An arginine stands on a helix at one edge of this site, a positive charge beside a patch of leucines and phenylalanines. It belongs to our target, an FeS cluster biogenesis domain-containing protein from Micrococcales, or possibly one domain of it.

The target sequence: MLTLTENASTAVRDLTSRAGLPDSGGLRIAESEQQLGSFELALVPEAVPGDEVIDSSGATVFVSQQTSTLLSDLTLDADPSATGSPGFTLAPQQG

The starting design, a 69-residue minibinder: SPEIRFLGPDTMRAQMGDDIVAELRKDKDKGIPYIVRFDPSNPEYMKLIGAAFDFAIDNVDLFKKYINQ

Predicted starting complex, target first:
């Protein structure tokens, strides 16, 4: 299943808070239906039915059912030094 | 800076030239989704995700006004 670094967890919490979402909200990742091979990212107030729910250090990430396998071997990281909002990266899990 | 476009009754899009930076769509099941091209092997797309979220957050009130007219 997708894992988050501490930097990514911090970034997700920050985005969720800035968007004014409830504590049940978080970052949702889903494969784009309009452009295969691309992903849609969204800030949502709750899980969509069937989503995988990942809780990491107070951050919540939702992965759509069709996307869950694509991300299962990856780690979401964030770069806190970026000007403005942090960038995100996906990298293979070390294992 | 991105140009804002309104597409039908439920979509607001930000573009920089031909590139879509962010797109706010009305969708009860997904919250306030936007579309960013996201390729795990391409770090340039990942850098844009932060800026796309900044834009969406800064403009969500404009979008809510638009969809509620």
């Amino acid at each position: 299943m997708l894992t988050l670094t501490e930097n990514a967890s911090t970034a997700v919490r920050d985005l969720t808070s800035r968007a004014g979402l409830p504590d049940s909200g978080g970052l949702r990742i889903a494969e784009s239906e309009q452009q295969l091979g691309s992903f849609e990212l969204a800030l949502v107030p709750e899980a969509v039915p069937g989503d995988e729910v990942i809780d990491s250090s107070g951050a919540t990430v939702f992965v759509s059912q069709q996307t869950s396998t694509l991300l299962s071997d990856l780690t979401l990281d964030a770069d806190p030094s970026a000007t403005g909002s942090p960038g995100f990266t996906l990298a293979p899990q070390q294992g | 800076s991105p140009e804002i476009r309104f597409l039908g009754p439920d979509t607001m899009r930000a573009q920089m030239g031909d590139d879509i930076v962010a797109e706010l769509r009305k969708d009860k099941d997904k919250g306030i989704p936007y579309i960013v091209r996201f390729d795990p092997s391409n770090p340039e797309y990942m850098k844009l995700i932060g800026a796309a979220f900044d834009f969406a957050i800064d403009n969500v009130d404009l979008f809510k006004k638009y969809i509620n007219q």

Every structure and binding outcome here came from computation, and none was measured.

That arginine is the target's R18. At the start, the binder's first helix faced it and the neighboring hydrophobic patch, while the binder's fourth strand lay near target residues F39 to L41. Each trial made one mutation in the best design so far, which I'll call the reference.

## Trial 1: K30Y

We began on the binder's fourth strand, where K30 sat close to another positive charge, the target's R28. Grafting K30Y onto the reference was predicted to loosen its grip. The variant had no reliable placement on the target, so I can't say what the tyrosine touched. Removing a possible repulsion was apparently not enough.

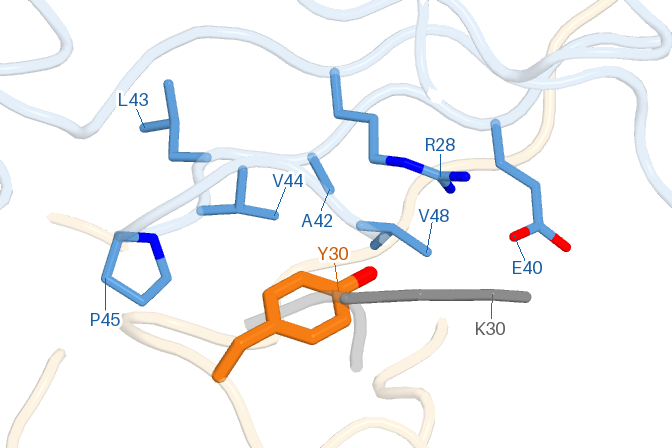
K30Y laid onto the earlier design's pose near target R28, V44 and P45, with the old side chain gray, the new one orange and target residues blue. Dashes in these pictures mark polar contacts in a single prediction; the description keeps to bonds found in a majority of the models.

## Trial 2: F53V

F53, on the binder's helix, nestled among target L15, L27, L41, A42 and L43. With F53V in place, the binder appeared to underperform the reference in predicted binding, and no convincing pose emerged. Valine is hydrophobic too, but probably far too short to span that patch.

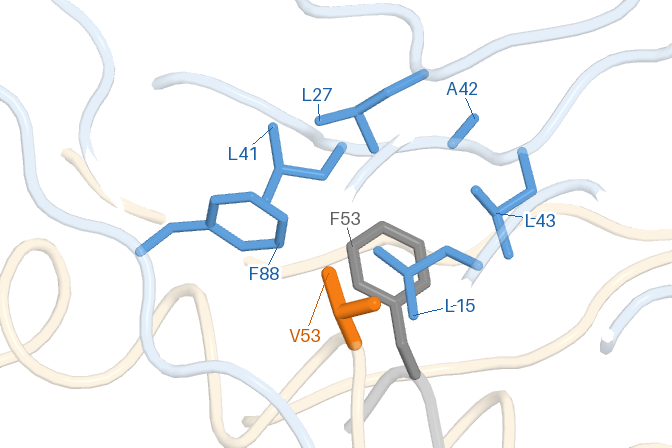
F53V with target L15, L27, L41, A42, L43 and F88.

## Trial 3: D29L

The binder's loop residue D29 had no lasting contact with the target. My guess from the predictions is that D29L left binding about unchanged, so the reference stayed. Leucine found no steady partner either, and binder I35 lost its contact with target E40, at no evident cost.

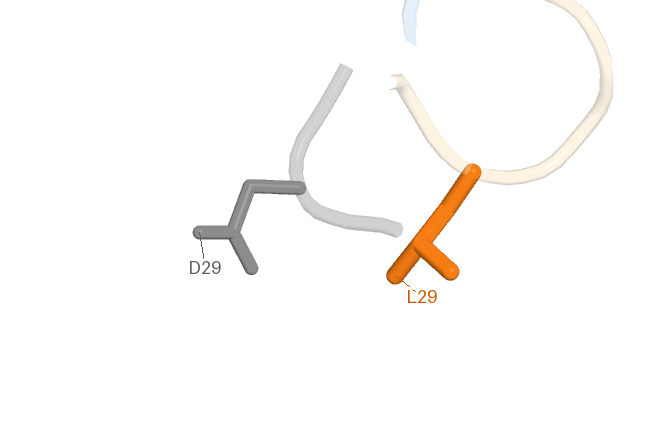
D29L, with the old binder laid onto the new pose and no target residue close enough to draw.

## Trial 4: D54P

D54, on the binder's helix, formed a salt bridge with target R18 and lay against S85, hydrogen bonding to its side chain and backbone. Grafting D54P onto the reference loosened its modelled grip and left the pose uncertain. Proline cannot replace those polar bonds and also tends to disrupt helices; either could have been responsible.

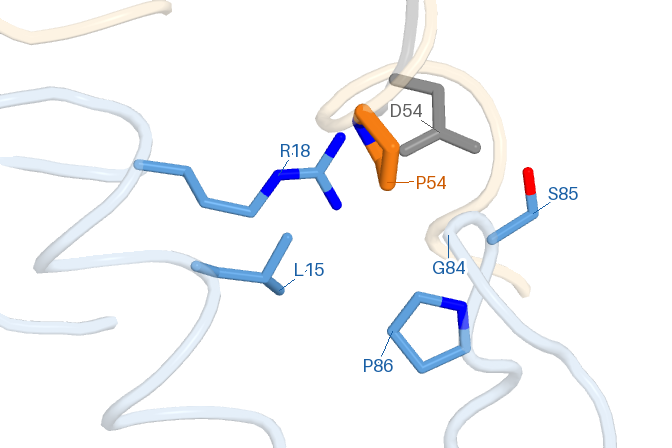
D54P with target L15, R18, G84, S85 and P86.

## Trial 5: I35V

Back on the binder's strand, I35 rested against target E40. With I35V in place, the binder appeared to match the reference in predicted binding, and the mutation was not kept. Valine only grazed target L41 and L43. Both side chains are beta-branched and suit a strand, which may explain the tolerance.

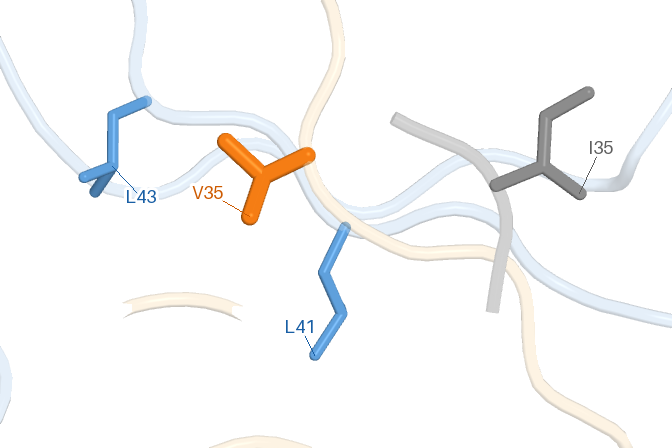
I35V near target L41 and L43, with the old binder laid onto the new pose.

## Trial 6: V36A

Its neighbor, binder V36, just brushed target F39. My guess, going by the computation, is that V36A weakened binding. No dependable pose was found. So light a contact hardly explains that, but alanine favors strands less than valine does and may have supported the binder's fold less well.

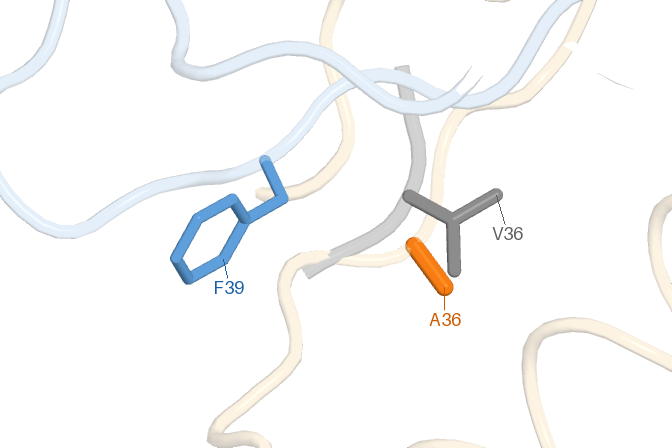
V36A beside target F39.

## Trial 7: M46Q

M46, on the binder's helix, lay against target F88 and T89 and shared a backbone hydrogen bond with F88. Grafting M46Q onto the reference left its predicted grip much the same, so methionine stayed. Glutamine kept only a glancing contact with F88. The contacts don't explain why losing the rest cost so little.

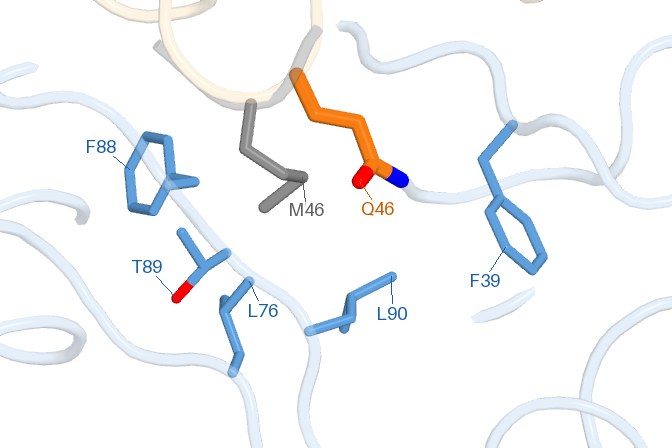
M46Q with target F39, F88, T89 and L90.

## Trial 8: D19G

D19 sat in a binder loop, with no steady partner on the target. With D19G in place, the binder was predicted to outbind the reference by a wide margin, and it became the new reference.

Glycine made no steady contact either; the changes came elsewhere. Binder Y34 gained a backbone hydrogen bond with target L43, and binder R37 settled against target S32 and E40, while binder F38 lost touch with target L90. Glycine allows backbone angles that other residues resist, so I suspect it let the binder seat its strand better.

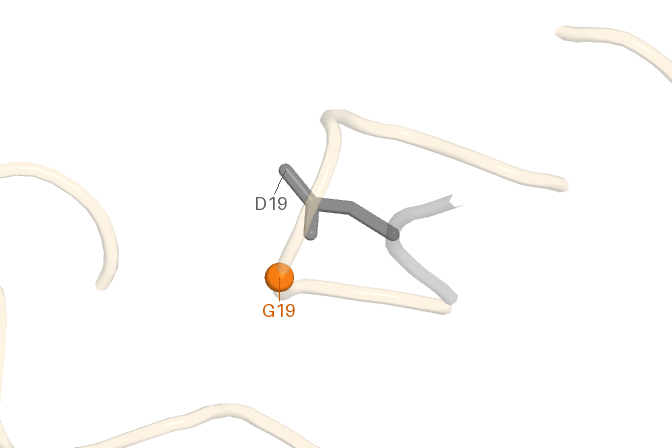
D19G, with the old binder laid onto the new pose and no target residue within drawing range.

## Trial 9: I49F

On the binder's helix, I49 fitted against target L41 and F88. My guess from the modelling is that I49F weakened binding severely. The variant could not be placed with any certainty. A rigid ring probably needed more room than this spot offered.

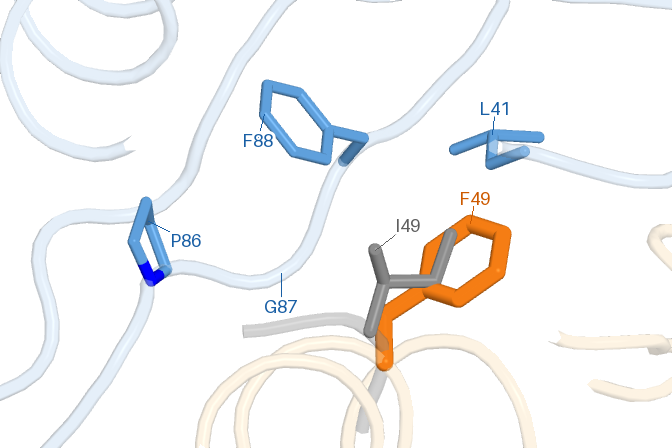
I49F with target L41, P86, G87 and F88.

## Trial 10: K30L

In the current reference, binder K30 lay against target P45 and formed a salt bridge with E46. Grafting K30L onto it improved the predicted grip, and the mutation was carried forward. Leucine gave up the salt bridge and kept the P45 contact. It may have fitted the proline ring better than lysine did, though the contacts don't establish that. Tyrosine had been tried before D19G, so the two results aren't directly comparable.

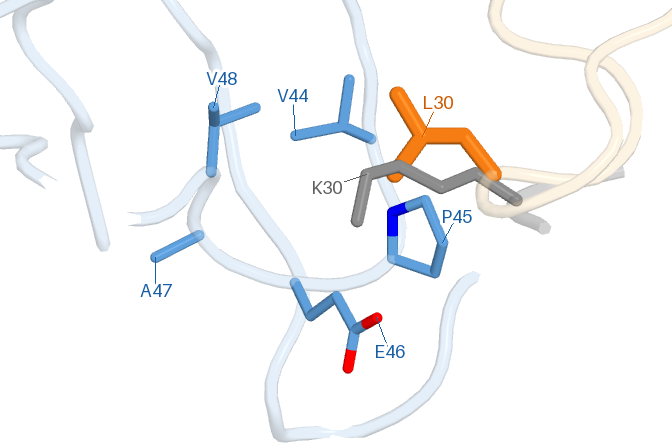
K30L with target V44, P45, E46, A47 and V48.

## Trial 11: V36I

Binder V36 now shared a backbone hydrogen bond with target L41. With V36I in place, the binder appeared to fall far short of the reference in computed binding. The hydrogen bond survived, so the contacts leave this unexplained. Since alanine had also fared worse, I infer a tight size requirement, perhaps within the binder itself.

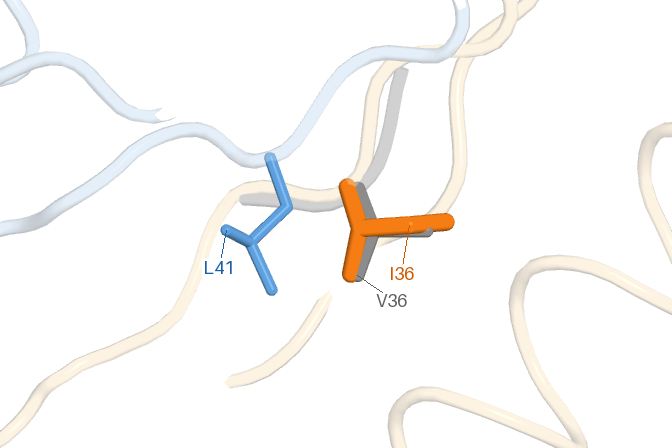
V36I beside target L41.

## Trial 12: F53L

Binder F53 still reached target L15, L27, L41, A42 and L43. My guess, on the model's evidence, is that F53L greatly weakened binding. As with valine, there was no trustworthy pose. Both results suggested that this patch needed the breadth of the aromatic ring, beyond mere hydrophobicity.

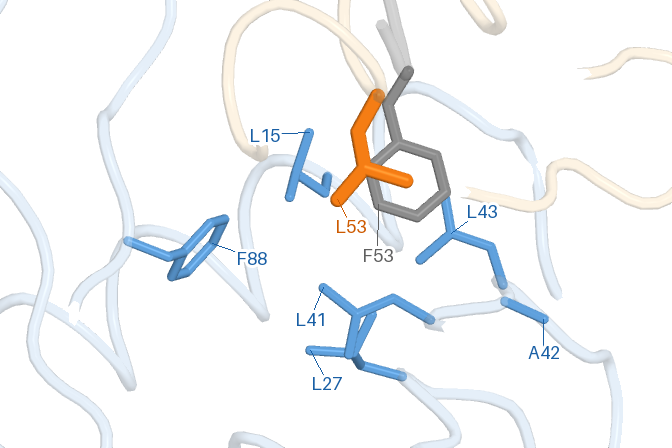
F53L with target L15, L27, L41, A42, L43 and F88.

## Trial 13: K47N

K47, on the binder's helix, only skimmed target G87 and F88. Grafting K47N onto the reference loosened its predicted grip sharply. Asparagine brushed target D79 and G87, and binder L30 came away from target P45. Asparagine is a poor helix former, so it may have unsettled the helix and shifted the binder.

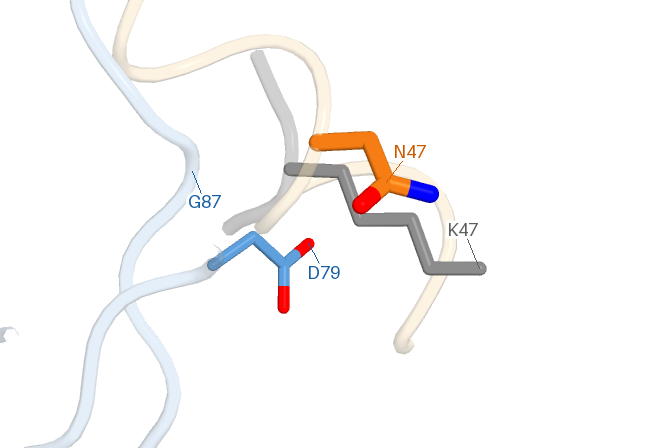
K47N near target D79 and G87.

## Trial 14: R37K

R37, on the binder's strand, lay against target S32, S38 and E40, hydrogen bonded to Q34 and Q35, and formed a salt bridge with E40. With R37K in place, the binder was expected to underperform the reference. Lysine kept the E40 contact and salt bridge but lost the rest. The charge was the same, so the likely difference was arginine's broad guanidinium group, which can serve several partners at once.

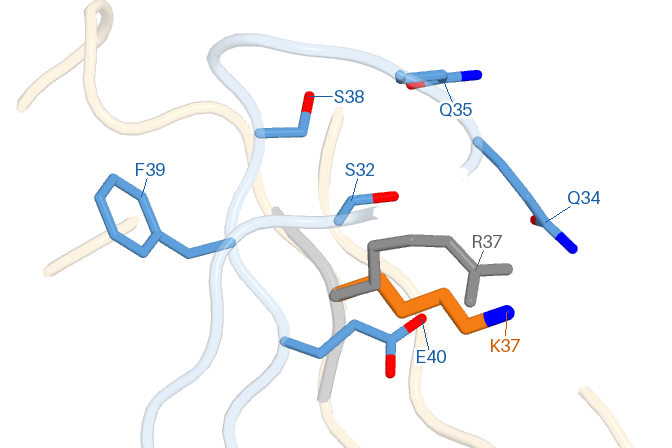
R37K with target S32, Q34, Q35, S38 and E40.

## Trial 15: P33L

Binder P33, on the same strand, lightly touched target L43 and V44. My guess from the predictions is that P33L strengthened binding, and this variant became the reference. Leucine grazed those residues and P45, while binder L30 gained contact with target E46. Binder F53 lost target A42, and binder I57 lost target A19. With so little direct contact, the gain may have come from freeing the strand of proline's backbone constraint.

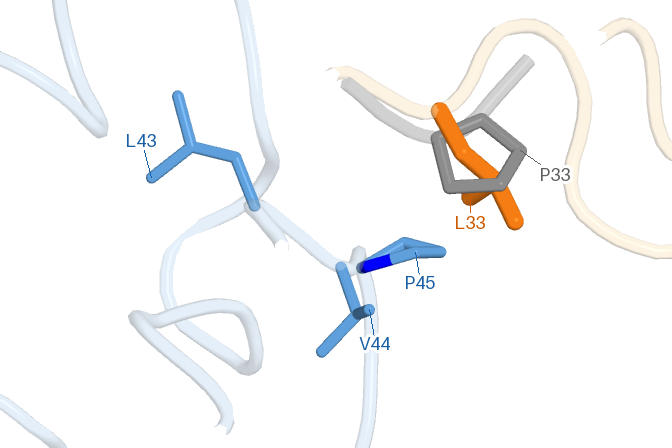
P33L with target L43, V44 and P45.

## Trial 16: L30R

Binder L30 now rested on target P45 and E46. Grafting L30R onto the reference left its modelled grip about unchanged, and leucine stayed. Arginine kept P45 but formed no salt bridge with E46. That argued against leucine's earlier gain coming simply from removing a charge. All three of lysine, leucine and arginine reached P45, and the contacts don't explain their order.

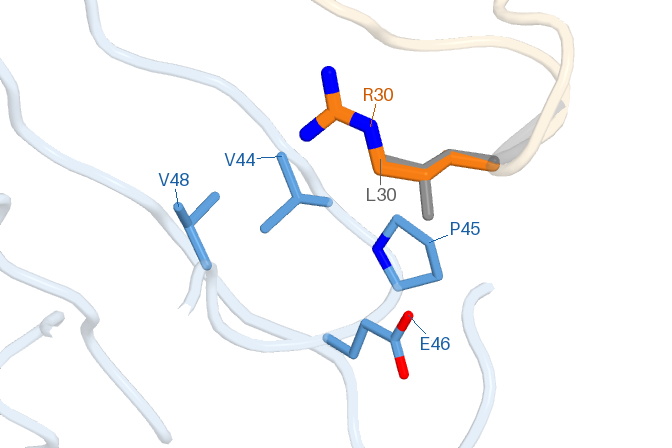
L30R with target V44, P45, E46 and V48.

## Trial 17: K47A

Binder K47 still made only faint contact with target G87 and F88. With K47A in place, the binder appeared to match the reference in predicted binding, so it was not adopted. Alanine brushed the same pair, and binder L33 pressed closer to target V44. Lysine's charge thus seemed dispensable. Alanine and lysine both suit helices, which fitted the idea that asparagine had disturbed the helix.

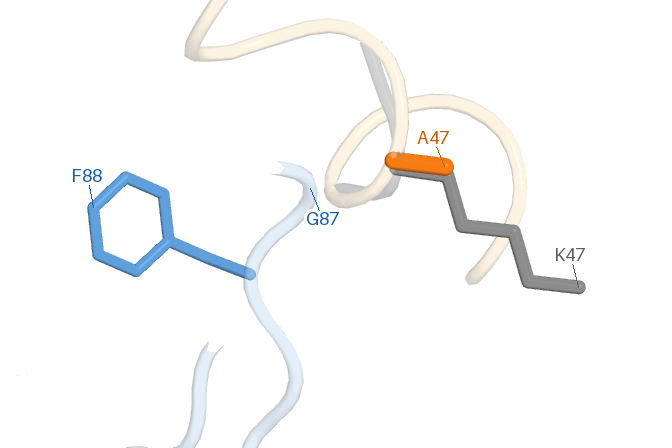
K47A near target G87 and F88.

## Trial 18: G50D

G50, on the binder's helix, shared a backbone hydrogen bond with target P86. My guess, from the computed result, is that G50D weakened binding. Aspartate leaned on target S85 and P86 and hydrogen bonded to the backbone of G87. But binder M46 lost its backbone bond with target F88, I49 lost its contact with F88, and D54 lost its bond to the backbone of S85. The added side chain probably wedged the helix away from this target loop.

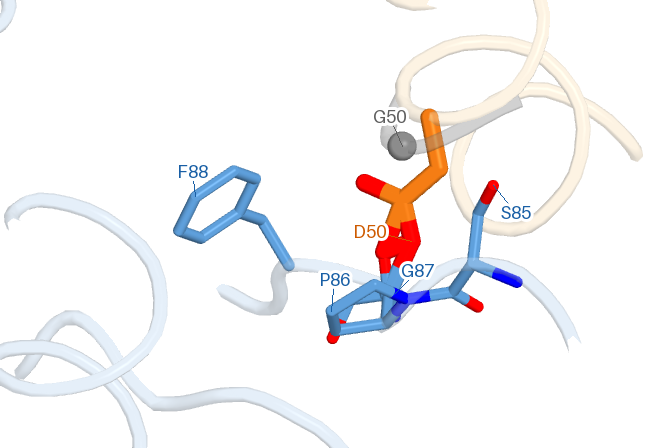
G50D with target S85, P86, G87 and F88.

## What the target wants

The best design overall came from trial 15 and carried D19G, K30L and P33L. It was predicted to bind far better than the start, with a confidently modelled interface.

Its sequence: SPEIRFLGPDTMRAQMGDGIVAELRKDKDLGILYIVRFDPSNPEYMKLIGAAFDFAIDNVDLFKKYINQ

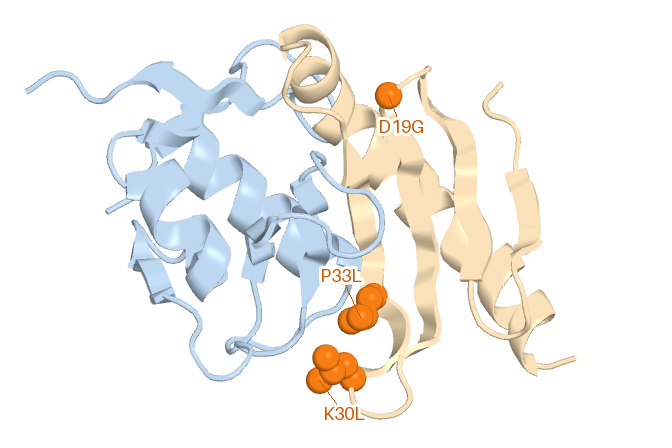
The whole final complex, with the target pale blue, the binder pale orange and the side chains that differ from the start as orange spheres.

The predictions favor a binder with two gripping elements. One is a strand whose Y34, V36 and F38 pair through their backbones with target L43, L41 and F39. It favors valine at 36, and arginine at 37 to reach target E40 and the polar loop nearby. At its start, leucine did better than proline at 33, and leucine or arginine suited 30, against target P45.

The other is a helix, with phenylalanine at 53 covering target L15, L27, L41 and L43, and isoleucine at 49 against L41 and F88. Aspartate at 54 engages target R18 and S85, while glycine at 50 leaves room for the loop around P86. Away from the interface, glycine at binder position 19 gave the largest predicted gain.

The predictions argue against shrinking F53, enlarging I49 or G50, resizing V36, swapping R37 for lysine, or putting proline at 54 or asparagine at 47. Binder positions 29, 35 and 46 each tolerated the one substitution tried, though only in the starting design.